The target is chorismate mutase from Gloeobacterales, possibly a single domain of it.

Target sequence: MGWRLCGIRGATTVSDNGIATVEQAVLELLTTMQERNHFAASEISSAIFTTTPDLTTIFPSQVARKYLPGWEYVPLLDLAQLPVHGSLPSCIRVLLQVNCEKAQADIHHVYLRSAQNLRPDLL

Starting nanobody, numbered sequentially along the chain: EVKLVESGGGLVQPGGSLRLSCAASGSTDIPILMGWYRQTPGKQRDLVADILSSGDTYYGDSVKGRFTISRDNTKNTVYLQMNSLKPEDTAVYYCYGFLVKVGRYWGQGTQVTVSS

Here is the predicted structure of the unmutated complex.
């Protein structure tokens, strides 16, 4: 009975700005978020992606729409990450808003590759 | 056709060890994610552990420190080393994999029973 909107965060990094490299990283991140939090694409209310300025070859939202079943109806937005001095480069971040029965404290946020440095408190 | 074949289940005493194996076949692509769920009767499947093709791992809280997942990409095989087994670990263990073109897919499961 307790369906509510939960926020799920994810981040990863890429070794270069190649199209295939970025595609693999986005797919890796999103599939991991879905598996570890047990939601289907139909339960996603919205997805917001950011990329750092050095990532210029493709939109993460297009990768999700092209390759992931059920994502064709998910509202998606791609944004530029704020270029704060000293922040992690070559980084893709995502915020998902998902209809779920879990408490927000029970959500598993996903930080892959070098992005693990963004949340050392989740180790 | 893609297929997952589990092995290594069985009956073991509390405190004992088992090693599960799961071999993926039917595709030339390496699954992005492979892992294990477990299910007790009347309950939903719980994620036990998973591992990315890059080696990044995840463990459920009830098994962390006792179970170790590993992966051999040359054999498309995932392993679950289960140590310090408890009666509450008794379940059917299902291997799963994720391939982009297929989505998530399952093995048939292997029974693990921990009892004296």
């Amino acid at each position: 009975m307790g369906w509510r909107l939960c926020g799920i965060r994810g981040a990863t990094t890429v070794s270069d700005n190649g199209i295939a490299t970025v595609e693999q990283a986005v797919l890796e991140l999103l599939t991991t978020m879905q598996e570890r939090n047990h939601f289907a694409a139909s339960e996603i209310s919205s997805a917001i992606f950011t990329t750092t300025p050095d990532l210029t070859t493709i939109f993460p939202s297009q990768v999700a729409r092209k390759y992931l079943p059920g994502w064709e109806y998910v509202p998606l937005l791609d944004l530029a990450q704020l270029p704060v001095h000293g922040s992690l480069p070559s980084c893709i971040r995502v915020l998902l808003q998902v209809n779920c029965e879990k408490a927000q404290a029970d959500i598993h946020h996903v930080y892959l590759r070098s992005a693990q440095n963004l949340r050392p408190d989740l180790l | 056709e893609v297929k997952l074949v589990e092995s290594g289940g069985g009956l073991v005493q509390p405190g004992g060890s088992l090693r599960l194996s799961c071999a993926a076949s039917g595709s030339t692509d390496i699954p992005i994610l492979m892992g294990w769920y477990r299910q007790t009767p009347g309950k939903q499947r719980d994620l036990v552990a998973d591992i990315l093709s890059s080696g990044d791992t995840y463990y459920g809280d009830s098994v962390k420190g006792r179970f170790t997942i590993s992966r051999d990409n040359t054999k498309n095989t995932v392993y679950l080393q289960m140590n310090s087994l408890k009666p509450e670990d008794t379940a059917v263990y299902y291997c799963y994999g994720f391939l982009v073109k297929v989505g998530r897919y399952w093995g048939q499961g292997t029974q693990v029973t921990v009892s004296s």

All structures and binding outcomes here were computed, not measured.

The first variant combined L52Y in CDR2 with Y96T in CDR3, and it came out far behind the starting design in the prediction. Binder L52 had rested against target E28 and L112, and binder Y96 against target E35. The variant could not be placed reliably on the target. Tyrosine may have crowded its site, or threonine may have fallen short of E35, but the effects could not be separated.

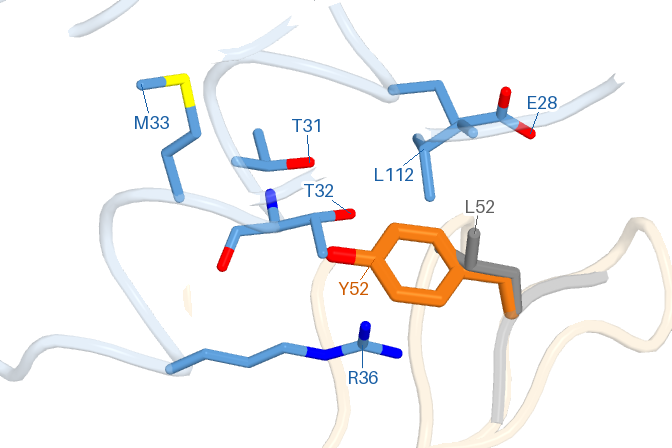
L52Y overlaid on the earlier pose near target E28, T32 and L112, with the old side chain gray, the new one orange and target residues blue. These views use one predicted model apiece and draw its polar contacts as dashes; a bond that most other predictions lack is treated as absent in the text.

With D50W in CDR2, predicted affinity decreased sharply. The aspartate had formed a salt bridge with R36, a helical residue of the target. Tryptophan replaced that charge with a bulky ring, and no dependable binding geometry emerged.

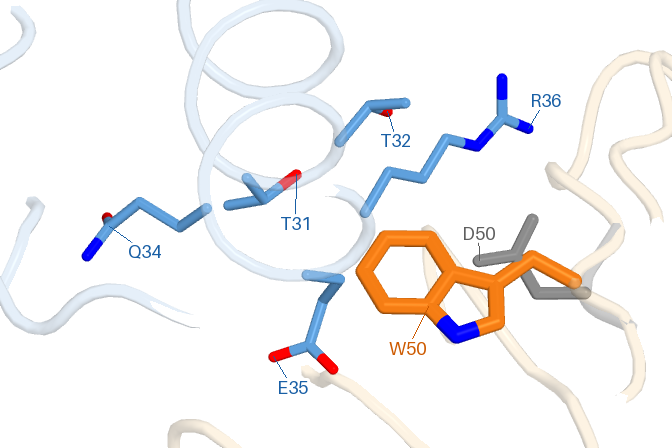
D50W overlaid on the earlier pose near target T32, E35 and R36.

D50G also came out far behind in the prediction, again with an uncertain pose. Glycine adds no bulk, so crowding alone could not explain both results. The shared loss of the salt bridge to target R36 was the likelier cause.

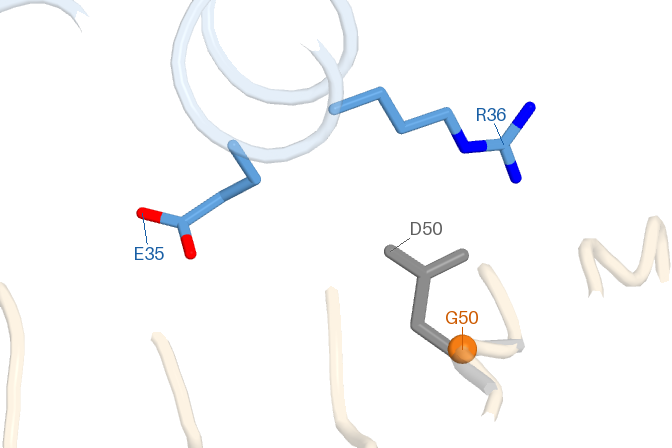
D50G overlaid on the earlier pose beside target E35 and R36.

Pairing L33I in CDR1 with Y58F in CDR2 increased predicted affinity, and this variant became the working design. Leucine 33 had touched only target E35, whereas the isoleucine, which branches nearer the backbone, also met T31 and T32 on the same helix. Binder F58 stayed against target R36 and H108 but gave up the tyrosine's hydrogen bond to H108. Binder L52 picked up target T32, while framework L47 lost touch with R36. Fuller coverage of the helix may have helped, though neither mutation was tested alone.

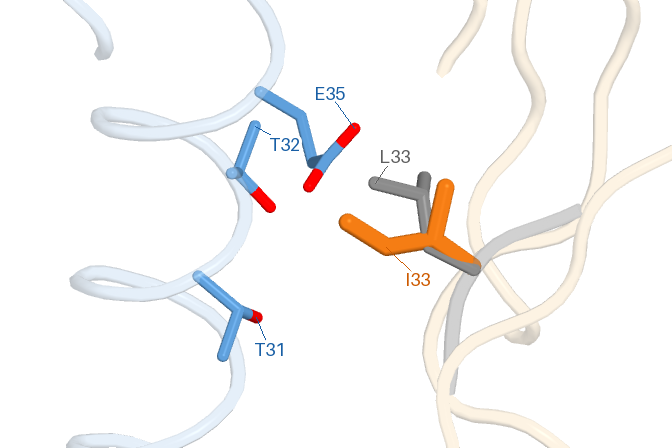
L33I beside target T31, T32 and E35.

L52E brought a large decrease in predicted affinity. The leucine had sat among target E28, T32 and L112, and the variant had no trustworthy pose. Glutamate would have put a negative charge beside both the acidic E28 and the greasy L112, probably a poor match for either.

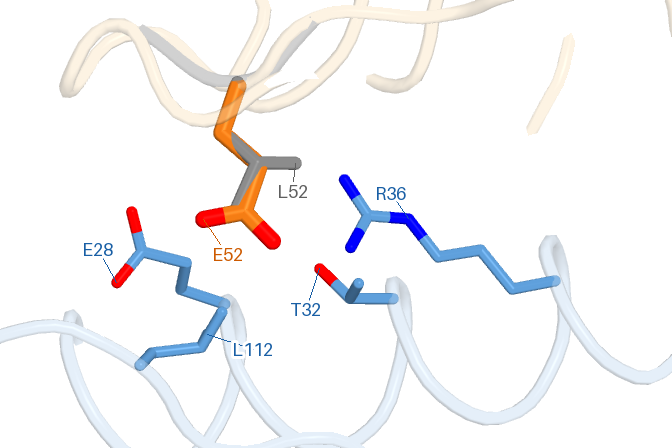
L52E overlaid on the earlier pose among target E28, T32, R36 and L112.

The L52Q variant finished far behind the working design in the prediction. Its placement was likewise unreliable, although glutamine is neutral. Repulsion from target E28 was therefore unlikely to be the whole story, and the site seemed to prefer a nonpolar side chain of limited size.

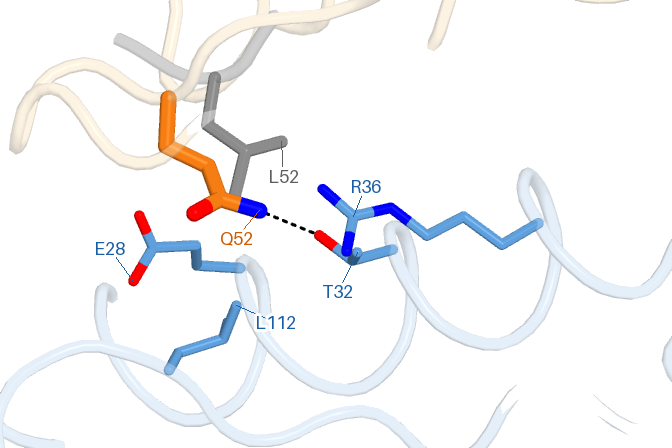
L52Q with target E28, T32, R36 and L112.

Predicted affinity decreased steeply with D50Y, and the complex could not be modelled with confidence. Tyrosine can hydrogen bond, but it cannot form a salt bridge with target R36. Large, tiny and now polar replacements all pointed to a need for the carboxylate.

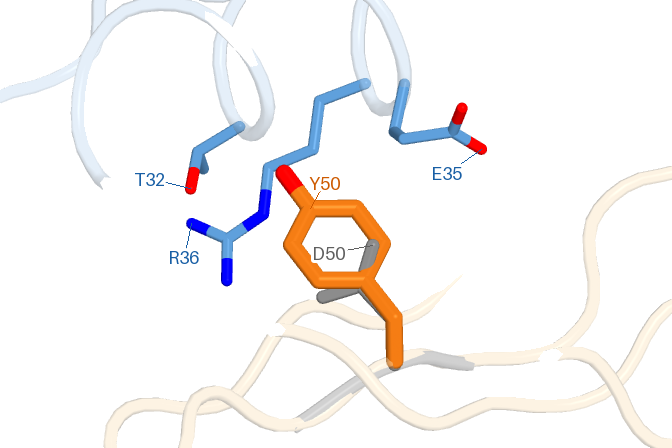
D50Y overlaid on the earlier pose near target T32, E35 and R36.

F58S came out far behind in the prediction. The phenylalanine had lain against target R36 and the loop residue H108, both of which have flat groups that suit an aromatic partner. Serine offers little such surface, which may be why no convincing pose was found.

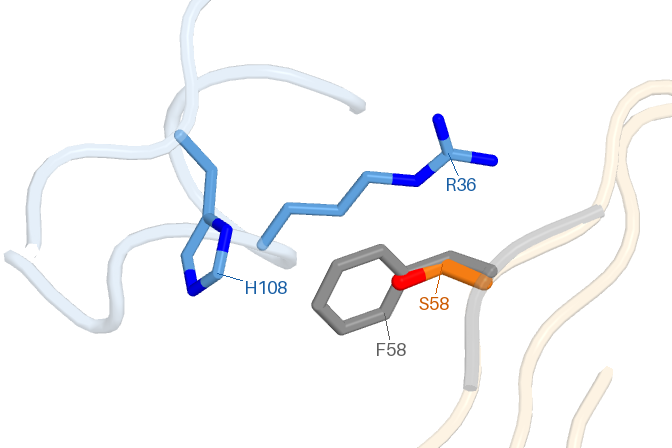
F58S beside target R36 and H108.

With P31F in CDR1, predicted affinity increased, and the mutation joined the working design. Neither proline nor phenylalanine touched the target consistently. Elsewhere, binder K101 gained a salt bridge to target E23, binder Y96 hydrogen bonded to E35, and binder L47 returned to R36, while binder V100 left target Y67. Removing the proline may have let the loop settle differently, but no direct contact explained the gain.

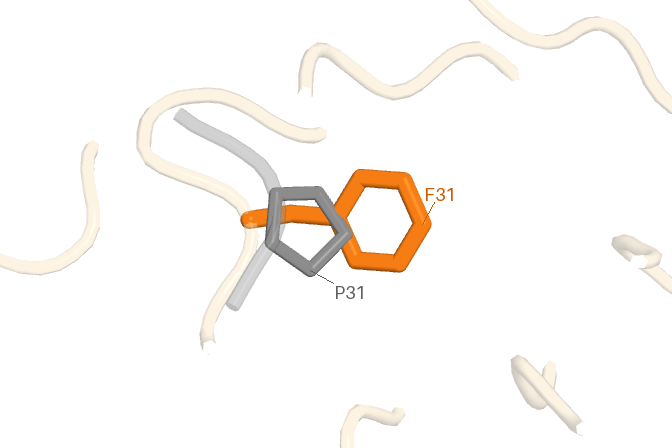
P31F, with no target residue close enough to be drawn.

F98L in CDR3 decreased predicted affinity. Both side chains touched target T31, so the contacts did not account for the difference. The shorter leucine may simply have covered less surface.

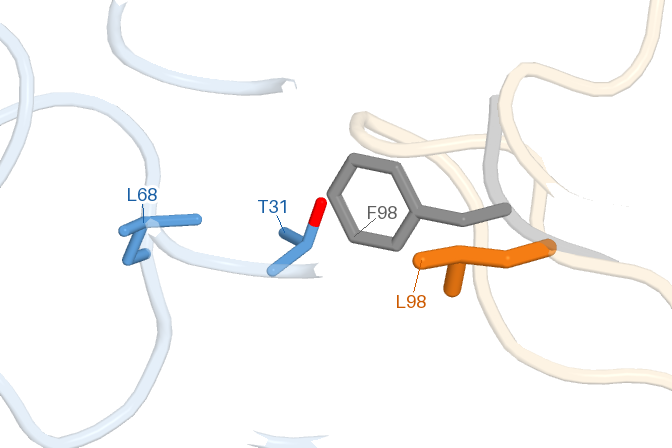
F98L near target T31 and L68.

The L52V variant came out ahead in the prediction and became the working design. Valine kept the leucine's contacts with target E28, T32 and L112. Next to it, binder S53 and S54 formed new hydrogen bonds to E28, including through the backbone, although binder L47 lost its contact with target R36 and binder Y96 its hydrogen bond to E35. A smaller, still nonpolar side chain probably let CDR2 nestle closer to the helix.

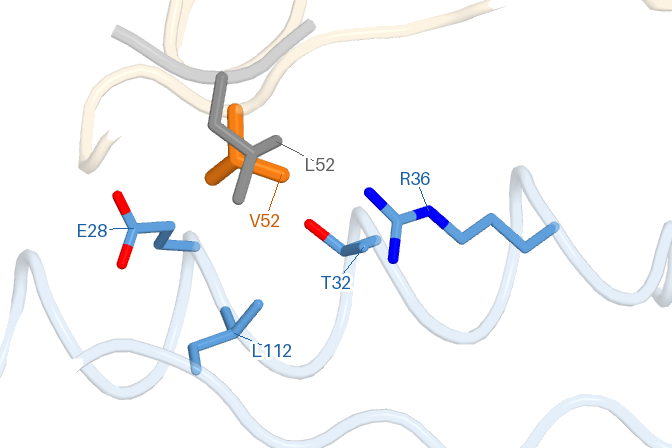
L52V among target E28, T32, R36 and L112.

F98K left predicted affinity about level, so the phenylalanine stayed. Lysine's long chain still met target T31 and also reached E35, though without a salt bridge. Meanwhile, binder K101 lost its salt bridge to target E23, binder L47 left H38, and binder D50 fitted less snugly against R36. Gains and losses may have cancelled, and a ring was evidently not essential here.

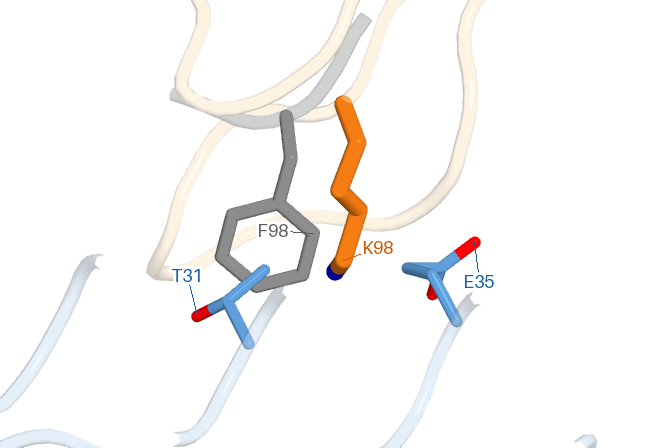
F98K beside target T31 and E35.

D56N in CDR2 fell behind in the prediction. The aspartate had formed a salt bridge with target R36, hydrogen bonded to Q116 and touched L112. Asparagine kept L112 and hydrogen bonded to R36, but lost the charge pairing and the link to Q116. Binder K101 also let go of target E23 and L27. Since the two side chains have nearly the same shape, the missing charge was the likely cause.

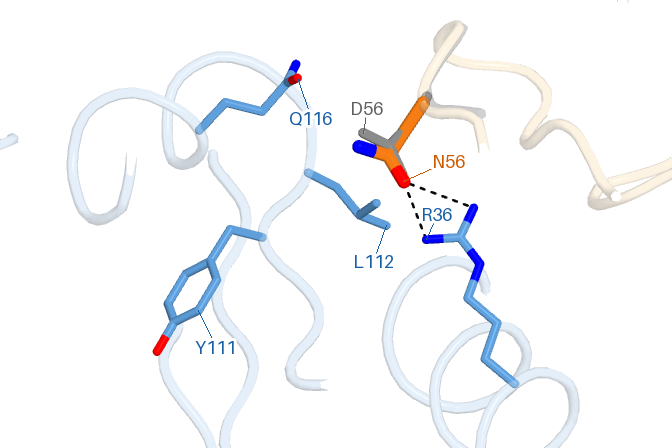
D56N with target R36, Y111, L112 and Q116.

For D56W, the decrease in predicted affinity was large, and no reliable pose remained. Tryptophan removed the same charge, could not mimic asparagine's hydrogen bonding to target R36, and may also have been too big for the space beside L112.

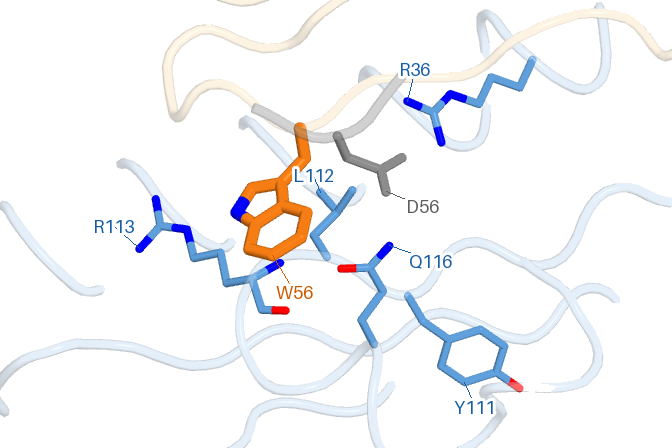
D56W near target R36, L112, R113 and Q116.

S54R and F58M, both in CDR2, together came out far behind in the prediction. Arginine 54 still touched target E28 and R113, but lost the serine's hydrogen bonds to E28 and brought a positive charge close to R113. Methionine 58 kept its contacts with target R36 and H108. Binder D56 gained a backbone hydrogen bond to R36, while binder L47 lost target H38 and binder K101 lost E23 and L27. The changes at 54 offered the more obvious explanation, but the missing ring at 58 could have contributed.

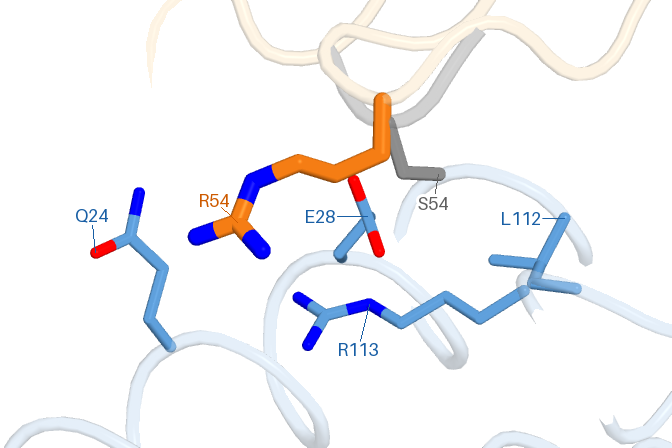
S54R beside target E28, L112 and R113.

Predicted affinity decreased greatly when I32L in CDR1 was combined with S54N. Binder I32 had rested against target T31, and binder S54 had hydrogen bonded to E28 and touched R113. The variant's pose was too uncertain to show what replaced these contacts. Either the altered branching at 32 or the larger side chain at 54 could have spoiled a close fit.

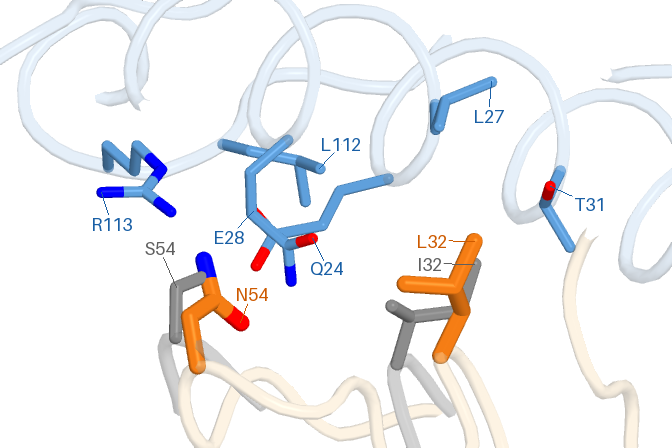
I32L and S54N near target L27, E28, T31 and R113.

F98W came out ahead in the prediction and was carried into the working design. Tryptophan kept target T31 and extended to L68 and P69, nonpolar residues in a target loop. Binder K101 gained closer contact with target E23, although it and binder V100 lost L27. Reach seemed to matter at this position: the short leucine had done worse, the long lysine had held level, and the broad indole found additional surface.

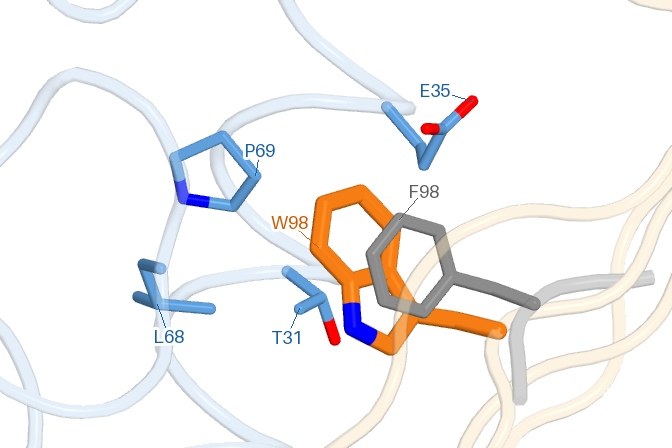
F98W with target T31, E35, L68 and P69.

Combining I33P with F58I produced a large decrease in predicted affinity. Proline 33 kept target E35 and traded T32 for T31, while isoleucine 58 kept R36 but lost H108. Binder W98 gained a contact with target Q34 and a hydrogen bond to E35, but binder D50 came close to the like-charged E35. Binder I32, L47 and S54 also lost target T31, H38 and R113, respectively. The interface appeared to have shifted, and neither mutation could be singled out.

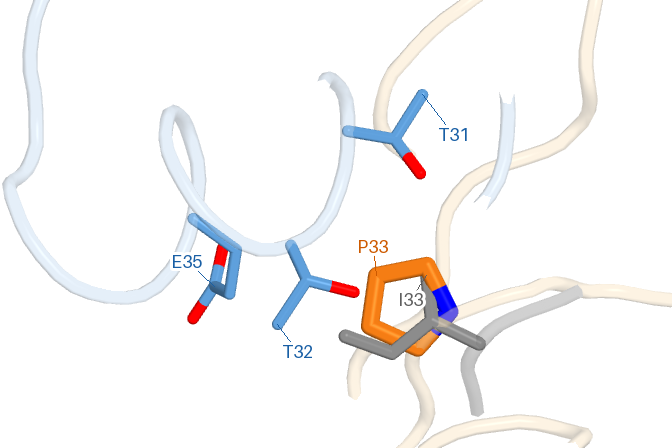
I33P beside target T31, T32 and E35.

The best design overall carried P31F, L33I, L52V, Y58F and F98W. It came out far ahead of the starting nanobody in the prediction, with a confidently modelled interface.

Final sequence: EVKLVESGGGLVQPGGSLRLSCAASGSTDIFIIMGWYRQTPGKQRDLVADIVSSGDTFYGDSVKGRFTISRDNTKNTVYLQMNSLKPEDTAVYYCYGWLVKVGRYWGQGTQVTVSS

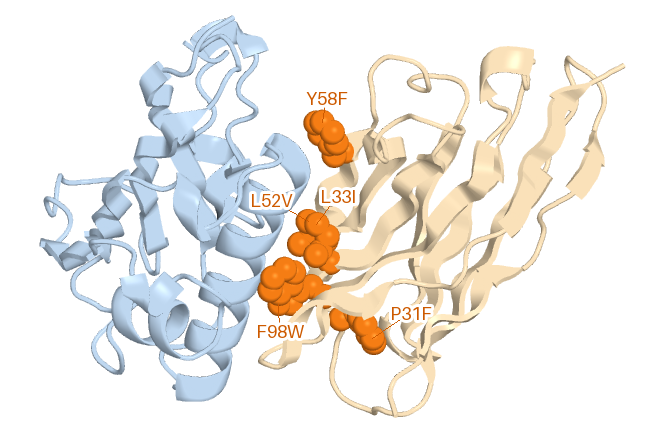
The final complex, with the target pale blue, the binder pale orange and the side chains that differ from the start as orange spheres.

The predictions favored a binder that surrounded target R36 with aspartates at 50 and 56 and an aromatic ring at 58, which also met H108. Along the target helix, they favored compact nonpolar side chains: valine at 52 against E28, T32 and L112, and isoleucines at 32 and 33, though those two were never varied alone. Tryptophan suited 98, where it spanned target T31, L68 and P69, and phenylalanine beat proline at 31 without steady target contact.

The target's glutamates had polar partners in the best model. Binder S53 and S54 hydrogen bonded to E28, framework Y37 and CDR3 R104 engaged E35, and binder K101 paired with E23.

The predictions argued against removing the charge at 50 or 56, placing a polar side chain at 52, or shrinking 58 or 98. On the weaker evidence of paired mutations, they also disfavored bulk at 52, larger residues at 54, especially a positive one beside target R113, and proline at 33.